Q: The target is a secreted protein from Gammaproteobacteria, and the binder is a 65-residue minibinder. Target sequence: MKTFSKIIAVAVCVLSLSAHADGYRVVELGGGSPSDIPWVRIITNQNDWDDLARESYAANGMSPVVLCGDTPMGIDCMASPPAVDFETEQVVVGGLGLQPDSGHNMVVSNVFASESSGYQYVGVMDIVPGSGCATLPVVTNPMIAIVVEKTDLPLRLGFSIATTSCDILTLDL
The starting design, which is the first parent: MEEQLKAIEEHLEKMDLSEEEKEEYKKNLIEIVKENDITDPNRIPSVLAAYHMQKAFEGIQEAQQ

Backbone model:
Amino acid sequence: MKTFSKIIAVAVCVLSLSAHADGYRVVELGGGSPSDIPWVRIITNQNDWDDLARESYAANGMSPVVLCGDTPMGIDCMASPPAVDFETEQVVVGGLGLQPDSGHNMVVSNVFASESSGYQYVGVMDIVPGSGCATLPVVTNPMIAIVVEKTDLPLRLGFSIATTSCDILTLDL
Amino acid sequence: MEEQLKAIEEHLEKMDLSEEEKEEYKKNLIEIVKENDITDPNRIPSVLAAYHMQKAFEGIQEAQQ
């Protein structure tokens, strides 16, 4: 096996054009990942989205009942996830499960839908620390939720790992 | 390679997988570890997560056909 030379790859994620970046958004559920093992779901309706939000709150030990209200008295409500229009949108959501260290950074690598290709693609990348990087030995449970267009095309998910280099963190001379 | 094998077996036991699935995962994860020269056993949970998320998504697509 030939080890290629380390390349300092600080996130040159070249999304091909800025117009393609407008086809998705990343949202936060407010809680934690509801699973200690890796998982992925496609959420296509409001009830499933609301259920996942409650699971996420529970994962962090948070009450899903919050004060809401346009009134001075305050009224207990169920926490709502970020707004999604399930007439035109759907959510790809997933988590890595428990990881033994810090430094995982889940990002979208690519999103597109094409009649010519015949599918809709959502790519997710876990950017992990390389062997030369300092990490905290702290258990984490990373999660990402990606709102994309609802289409009639088959959905494909790409999941990849990229390793960062930390060789430039060594100051020597 | 013993540390990476131990980590693979440890993390697979936590997964909700059949014994047949665990054996398939173990075989493929060993190959991935060797091909990518992964020496740190702490990388095993992230490699397993990537592999599993791909396999789980393939199952969702097959069930929808």
């Amino acid at each position: 096996m030939k080890t290629f030379s380390k390349i300092i790859a600080v996130a040159v994620c070249v999304l091909s054009l800025s117009a393609h970046a407008d086809g998705y958004r990343v949202v936060e559920l407010g809680g934690g990942s509801p699973s200690d093992i890796p998982w992925v779901r496609i959420i296509t309706n409001q009830n499933d989205w609301d259920d996942l939000a409650r699971e996420s709150y529970a994962a962090n030990g948070m009450s899903p009942v919050v004060l809401c209200g346009d009134t001075p008295m305050g009224i207990d409500c169920m926490a709502s996830p970020p707004a999604v229009d399930f007439e035109t949108e759907q959510v790809v959501v997933g988590g890595l499960g428990l990881q033994p260290d810090s430094g995982h950074n889940m990002v979208v690598s690519n999103v597109f839908a094409s009649e010519s290709s015949g599918y809709q693609y959502v790519g997710v990348m876990d950017i992990v620390p390389g062997s030369g990087c300092a990490t905290l030995p702290v258990v984490t449970n990373p999660m990402i939720a990606i709102v994309v267009e609802k289409t009639d095309l088959p959905l494909r998910l790409g999941f990849s790992i990229a390793t960062t280099s930390c060789d430039i963190l060594t100051l020597d001379l | 390679m013993e540390e990476q094998l131990k980590a693979i077996e440890e993390h697979l036991e936590k997964m909700d997988l059949s014994e047949e699935e665990k054996e398939e995962y173990k075989k493929n994860l060993i190959e991935i570890v060797k091909e990518n020269d992964i020496t740190d056993p702490n990388r095993i949970p992230s490699v397993l997560a990537a592999y599993h998320m791909q396999k789980a998504f393939e199952g969702i697509q097959e069930a929808q056909q």
Structures and outcomes alike are computed here, and no experiment has checked them. Trial 1 is Ala49Val, on the binder's third helix. Is it expected to be affinity-enhancing or affinity-reducing?

A: Expected to be reducing, and by a large margin. In the parent, Ala49 is a small contact against Pro38 and Leu96 of the target. With Val49 the model no longer settles on a reliable way for the two proteins to dock, so there are no new contacts to read. The likely reason is size: valine is bulkier, and the space beside Ala49 seems tight. The starting design remains the parent.

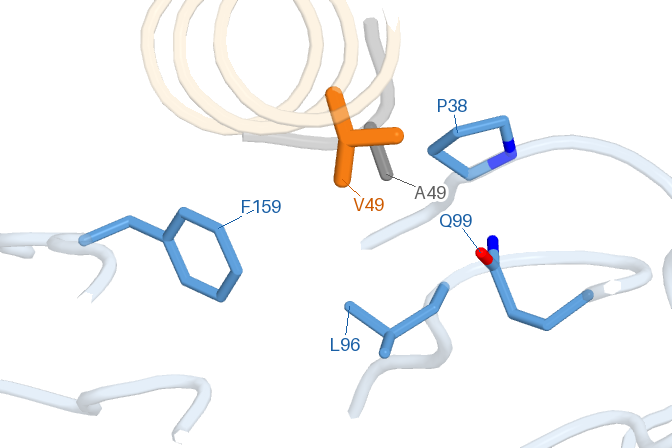
Ala49Val in close-up, with the old side chain gray, the new one orange and target residues Pro38, Leu96, Gln99 and Phe159 blue. Each close-up shows one of several predicted models, with close polar atoms joined by dashes; the description keeps to bonds found in a majority of the models.

Q: Trial 2 puts a longer side chain at the same place, Ala49Leu. Rate it: helps, hurts, or neutral?

A: Hurts, again by a large predicted margin. Ala49's contacts with target Pro38 and Leu96 are replaced by an uncertain placement. Leucine is greasy enough for those neighbors, so size is again the likelier problem than polarity. The parent is unchanged.

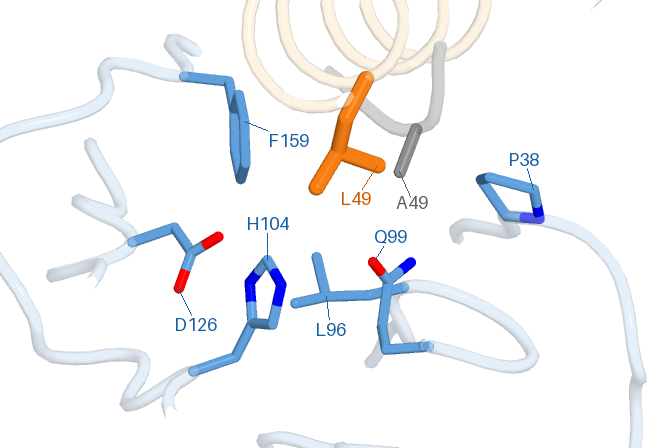
Ala49Leu in close-up, with target residues Pro38, Leu96, Gln99, His104, Asp126 and Phe159.

Q: Trial 3 is Ser46Gln, near the start of helix 3. Does this variant still hold onto the target as well as before?

A: Yes, and even better, according to the prediction. Ser46 offers only a hydrogen bond from its backbone to the target's Gln99. Gln46 keeps that bond, adds one to Asp126, and lies against His104, Val128 and Ile161. Elsewhere, the binder's Ile60 gains contact with Val40. A plausible reason is reach: glutamine is longer than serine and still polar, so it can meet Asp126. Ser46Gln is carried into the new parent.

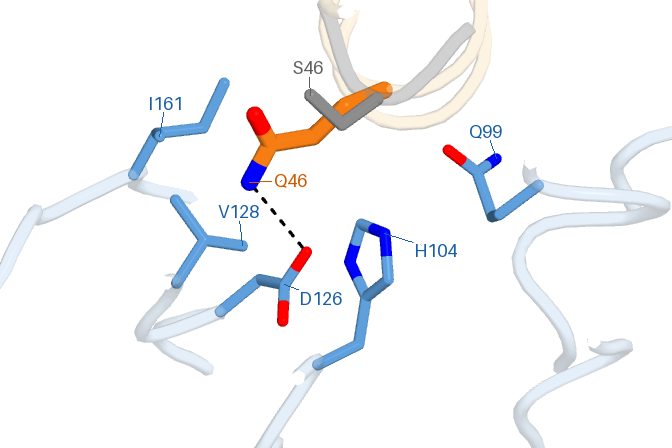
Ser46Gln in close-up, with target residues Gln99, His104, Asp126, Val128 and Ile161.

Q: Trial 4 is Ala50Asn, next door to Ala49. Is the Ala50Asn variant predicted to be the better binder here?

A: No, predicted worse. Ala50 sits against Phe159 and Ile161 of the target, both hydrophobic. Asn50 leaves the docking unresolved, probably because a polar side chain is a poor match for those two. The parent keeps Ala50.

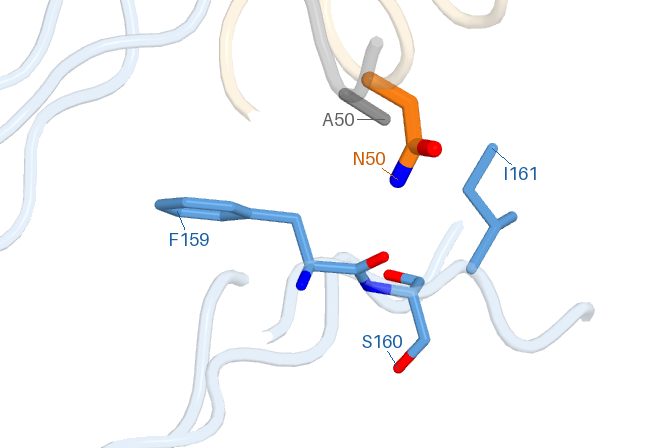
Ala50Asn in close-up, with target residues Phe159, Ser160 and Ile161.

Q: Trial 5 returns to Ala49Val, now that the parent carries Gln46. Is it harmful or helpful?

A: Harmful, apparently, and severely so. Ala49 still touches target Pro38 and Leu96 in this parent, and Val49 again yields no dependable placement. The extra contacts from Gln46 don't rescue it, which fits the idea that the site has little room for added bulk. Ala49 stays.

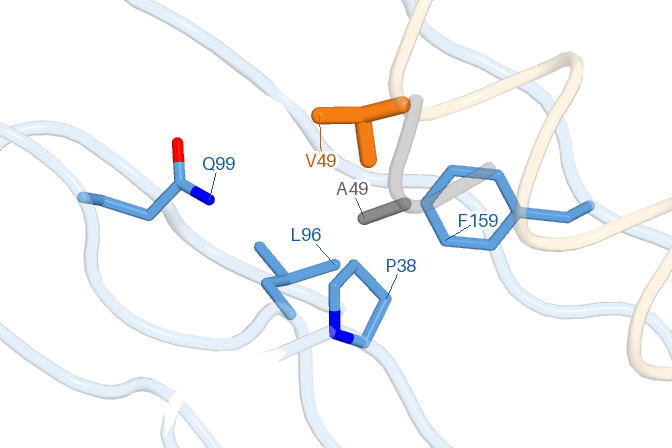
Ala49Val in close-up on the Gln46 parent, with target residues Pro38, Leu96, Gln99 and Phe159.

Q: Trial 6 combines Lys14Pro/Glu24Phe/Ala49Met/Tyr51Gln. Would ordering it give me a better binder than I have now?

A: No, a much worse binder, by the prediction. Lys14, in helix 1, only grazes the target's Ile37, while Glu24 and Tyr51 have no lasting contact with the target. Ala49 is the one with a real role, against Pro38 and Leu96. The combination has no trustworthy docked arrangement. Met49 adds bulk where Val49 also fails, but the four changes can't be separated. The parent stands.

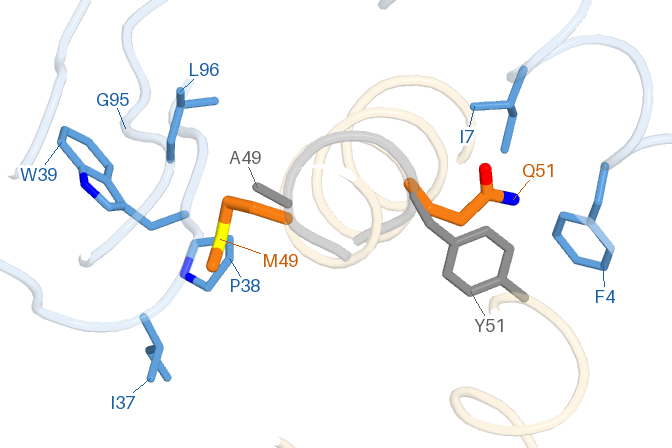
Ala49Met and Tyr51Gln in close-up, laid onto the earlier design's pose, with target residues Phe4, Ile7, Ile37, Pro38, Trp39, Gly95 and Leu96.

Q: Trial 7 is Ala50Ile, a hydrophobic change where asparagine was tried. Is it expected to be affinity-enhancing or affinity-reducing?

A: Expected to be enhancing. Ile50 touches the same target residues as Ala50, Phe159 and Ile161, but has more nonpolar surface to offer them, which probably helps. The binder also shifts: Asn36 gains contacts with Ser160 and Ile161, while Met15 loses Ile37 and Pro38, and Pro45 loses its backbone hydrogen bond to Gln99. Ile50 joins Gln46 in the new parent.

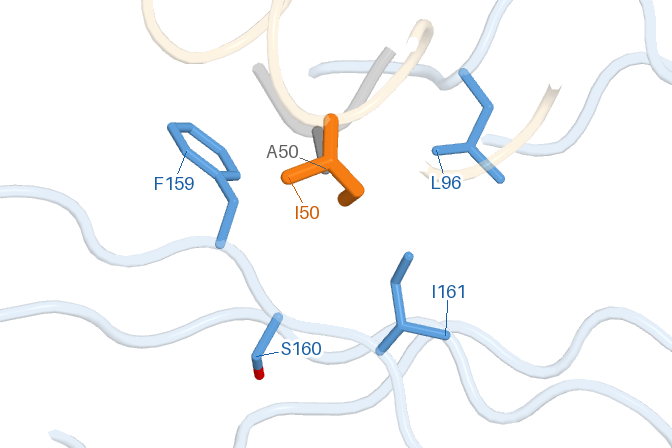
Ala50Ile in close-up, with target residues Leu96, Phe159, Ser160 and Ile161.

Q: Trial 8 is Met53Phe, one helical turn further on. Rate it: helps, hurts, or neutral?

A: Hurts, with a large predicted loss. Met53 lies among Pro38, Val40, Gly94, Gly95, Leu96 and Phe159 of the target. Phe53 gives no docking the model can commit to. A bulky, rigid ring may simply fit this crowded spot less well than flexible methionine. Met53 stays in the parent.

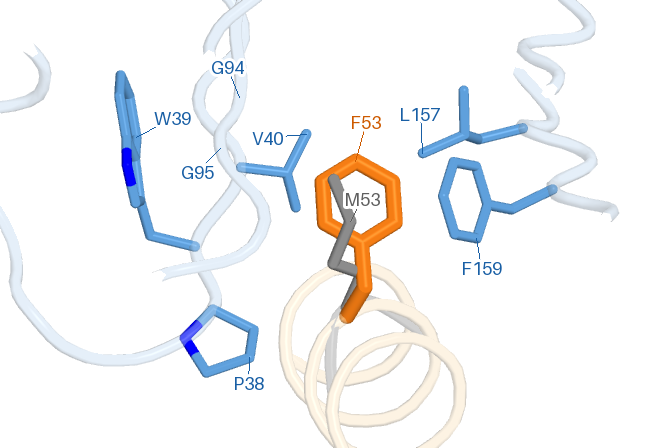
Met53Phe in close-up, with target residues Pro38, Trp39, Val40, Gly94, Gly95, Leu157 and Phe159.

Q: Trial 9 changes four helix 3 residues together: Arg43Asn/His52Tyr/Met53Leu/Phe57Leu. Does the variant still hold onto the target as well as before?

A: No, it is predicted to hold on far less well. Arg43 forms a salt bridge with the target's Asp101, and the uncharged Asn43 cannot. Tyr52 keeps His52's contact with Pro38. Leu53 loses Gly94, Gly95 and Leu96 but gains Trp39; Leu57 loses Leu155 and Arg156 but gains Phe159. The lost charge pairing is a reasonable suspect, though the binder also shifts and no single change can be blamed. The parent is kept.

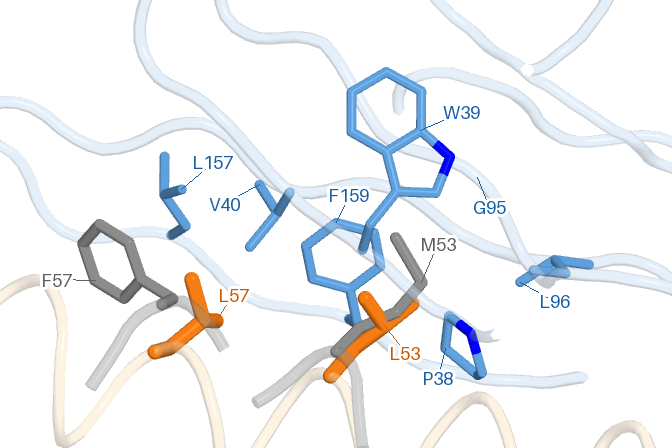
Met53Leu and Phe57Leu in close-up, with target residues Pro38, Trp39, Val40, Gly95, Leu96, Leu157 and Phe159.

Q: Trial 10 is Asp40Glu, in a loop of the binder. Is the Asp40Glu variant predicted to be the better binder here?

A: No, predicted comparable. Asp40 hardly meets the target's Ser131, whereas the longer Glu40 hydrogen-bonds to both its backbone and its side chain. Meanwhile Gln46 loses a hydrogen bond to Gln99, which may offset the gain. Asp40 remains in the parent.

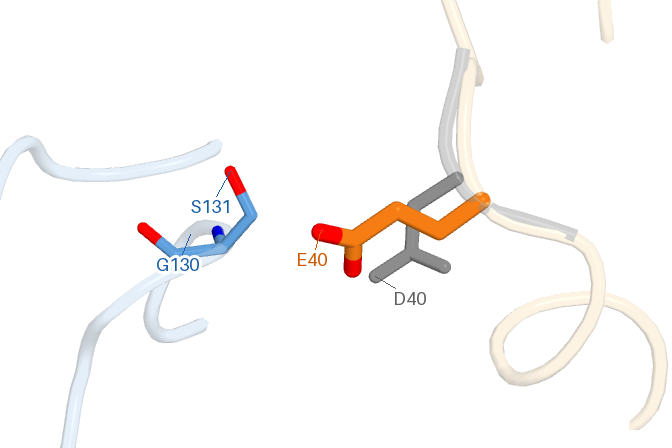
Asp40Glu in close-up, with target residues Gly130 and Ser131.

Q: Trial 11 trims the newer residue, Ile50Val. Harmful or helpful?

A: Harmful, apparently. Val50 still touches Phe159 and Ile161 of the target, so the partners don't change, but valine is smaller and probably covers them less fully. The binder's Ala56 also loses its contact with Val40. The parent keeps Ile50.

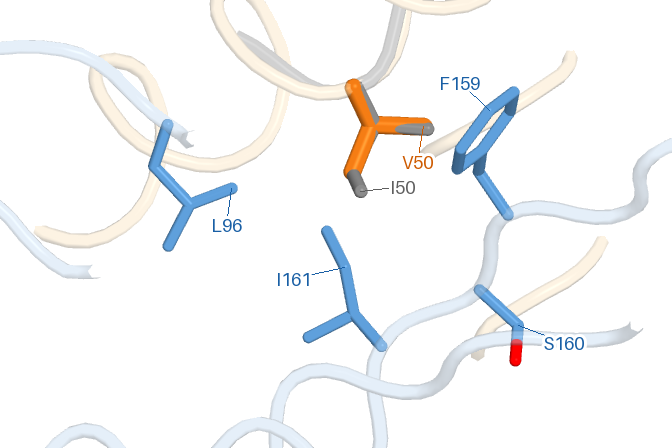
Ile50Val in close-up, with target residues Leu96, Phe159, Ser160 and Ile161.

Q: Trial 12 is Gln61Leu, toward the end of helix 3. Would ordering it give me a better binder than I have now?

A: Yes, a better binder, by the prediction. The contacts don't really explain why. Gln61's side chain hydrogen-bonds to the backbone of the target's Leu155, and Leu61 merely brushes that residue. Elsewhere, Met15 regains Ile37 and Pro38 and Pro45 regains its backbone bond to Gln99, while Asn36 loses Ser160 and Ile161. Leu61 enters the parent alongside Gln46 and Ile50.

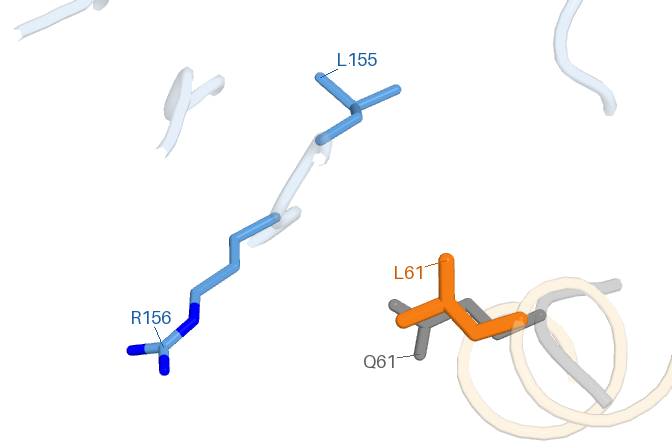
Gln61Leu in close-up, with target residues Leu155 and Arg156.

Q: Trial 13 is Lys14Tyr/Pro45Gln/Ile50Leu/Met53Leu. Is it expected to be affinity-enhancing or affinity-reducing?

A: Expected to be strongly reducing. Before the change, Lys14 grazes Ile37, Pro45 meets Gln99 and Pro100, Ile50 meets Phe159 and Ile161, and Met53 meets Gly94, Gly95 and Phe159, all on the target. Afterwards no docking is reliable, so the model offers no contacts to explain the loss or to divide it among the four. The parent is retained.

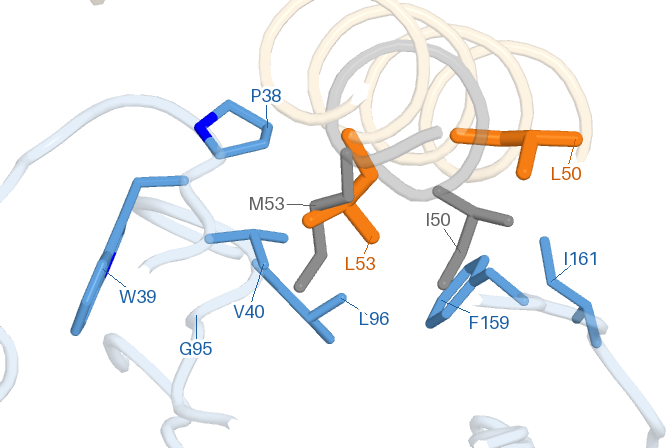
Met53Leu and Ile50Leu in close-up, with target residues Pro38, Trp39, Val40, Gly95, Leu96, Phe159 and Ile161.

Q: Trial 14 is Pro45Ala alone, at the start of helix 3. Helps, hurts, or neutral?

A: Hurts, by the prediction. Ala45 still touches the target's Pro100 but loses the backbone hydrogen bond to Gln99, a plausible cost. New contacts from Asn42 to Asp101, and from Ile50 and Met53 to Leu96, evidently don't make up for it. Pro45 stays in the parent.

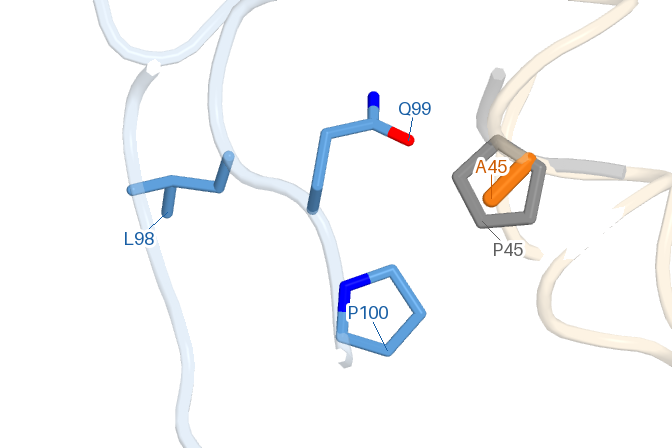
Pro45Ala in close-up, with target residues Leu98, Gln99 and Pro100.

Q: Trial 15 is Arg43Lys/Ile50Gln/Phe57Leu/Ile60Val. Does the variant still hold onto the target as well as before?

A: No, far less well, by the prediction. Arg43 pairs with Asp101, Ile50 meets Phe159 and Ile161, Phe57 spans Ile42 and Leu155 to Leu157, and Ile60 touches Val40. The changed version has no dependable placement. Lysine keeps the positive charge, so charge loss isn't the issue here; polar Gln50 against a hydrophobic patch may contribute, but the effects can't be separated. The parent is unchanged.

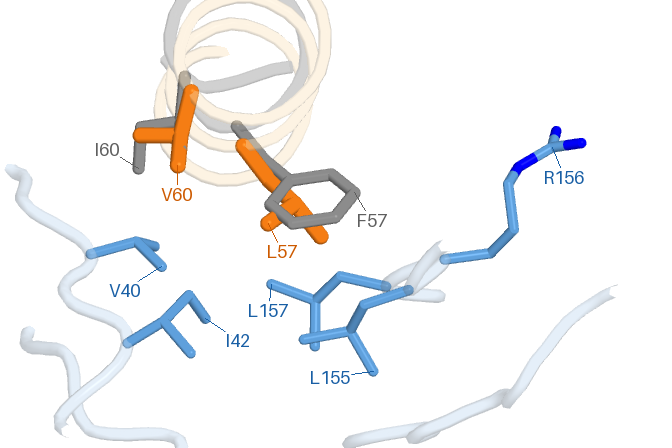
Phe57Leu and Ile60Val in close-up, with target residues Val40, Ile42, Leu155, Arg156 and Leu157.

Q: Trial 16 is His11Arg/Pro45Ala/Met53Val/Leu61Gln. Is it predicted to be the better binder here?

A: Yes, predicted better. Arg11, in helix 1, gains a hydrogen bond to the backbone of the target's Leu98, where His11 has no lasting contact. Val53 trades Gly94 and Gly95 for Pro38 and Val40 while keeping Phe159. Gln61 restores the bond to Leu155's backbone. Ala45 again lacks the bond to Gln99, and since Pro45Ala alone is predicted worse on this same parent, something else in the set must compensate. Which change does so is unresolved. All four are carried forward.

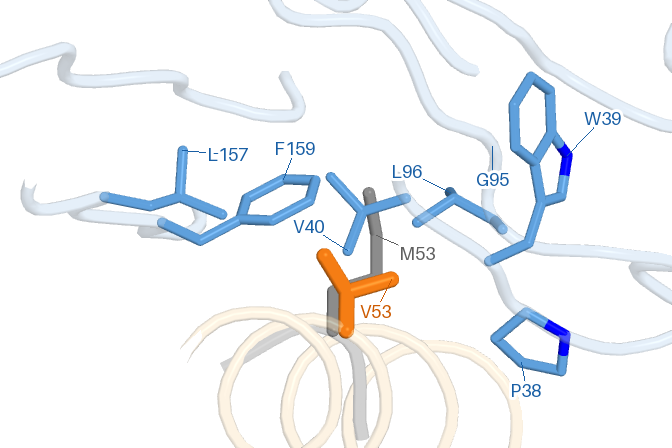
Met53Val in close-up, with target residues Pro38, Trp39, Val40, Gly95, Leu96, Leu157 and Phe159.

Q: Which design ends up best overall?

A: The one from trial 16, predicted far better than the start. It differs from it by His11Arg, Pro45Ala, Ser46Gln, Ala50Ile and Met53Val. Its sequence: MEEQLKAIEERLEKMDLSEEEKEEYKKNLIEIVKENDITDPNRIAQVLAIYHVQKAFEGIQEAQQ

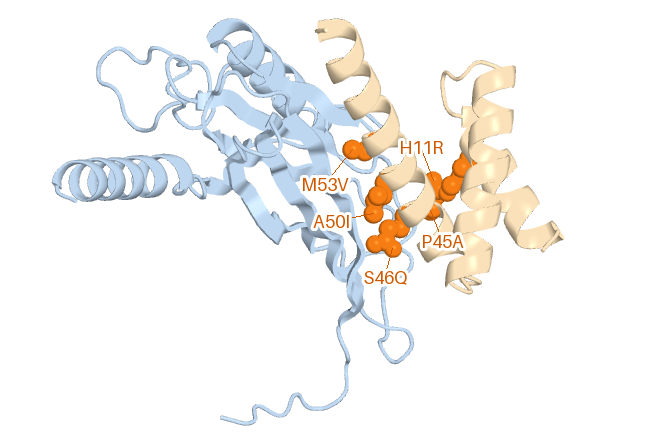
The whole final complex, target pale blue and binder pale orange, with the side chains that differ from the start as orange spheres.

Q: So what does this target want from a binder?

A: The predictions favor a third helix that lays a mostly nonpolar face on the target's strands, with polar contacts around it. Position 49 should stay alanine, beside Pro38 and Leu96: valine and leucine each fail alone, and methionine fails in a combination. Position 50 wants a well-filling hydrophobic residue against Phe159 and Ile161. Isoleucine beats both alanine and valine there, and asparagine is worse than alanine.

Position 46 favors glutamine, long and polar enough to reach Asp126. Arg43 is worth keeping for its salt bridge with Asp101, and Phe57 for its broad contact around Leu155 to Leu157, though their replacements were tried only in combinations. At position 53, avoid phenylalanine; valine is acceptable in the final combination, and leucine appears only in combinations that fail.

Some positions stay open. Proline is better than alanine at 45 when changed alone, yet the best design has alanine. Leucine at 61 helps in one parent, yet glutamine returns in the best design. Arg11 looks promising for its bond to Leu98, but its own effect hasn't been isolated.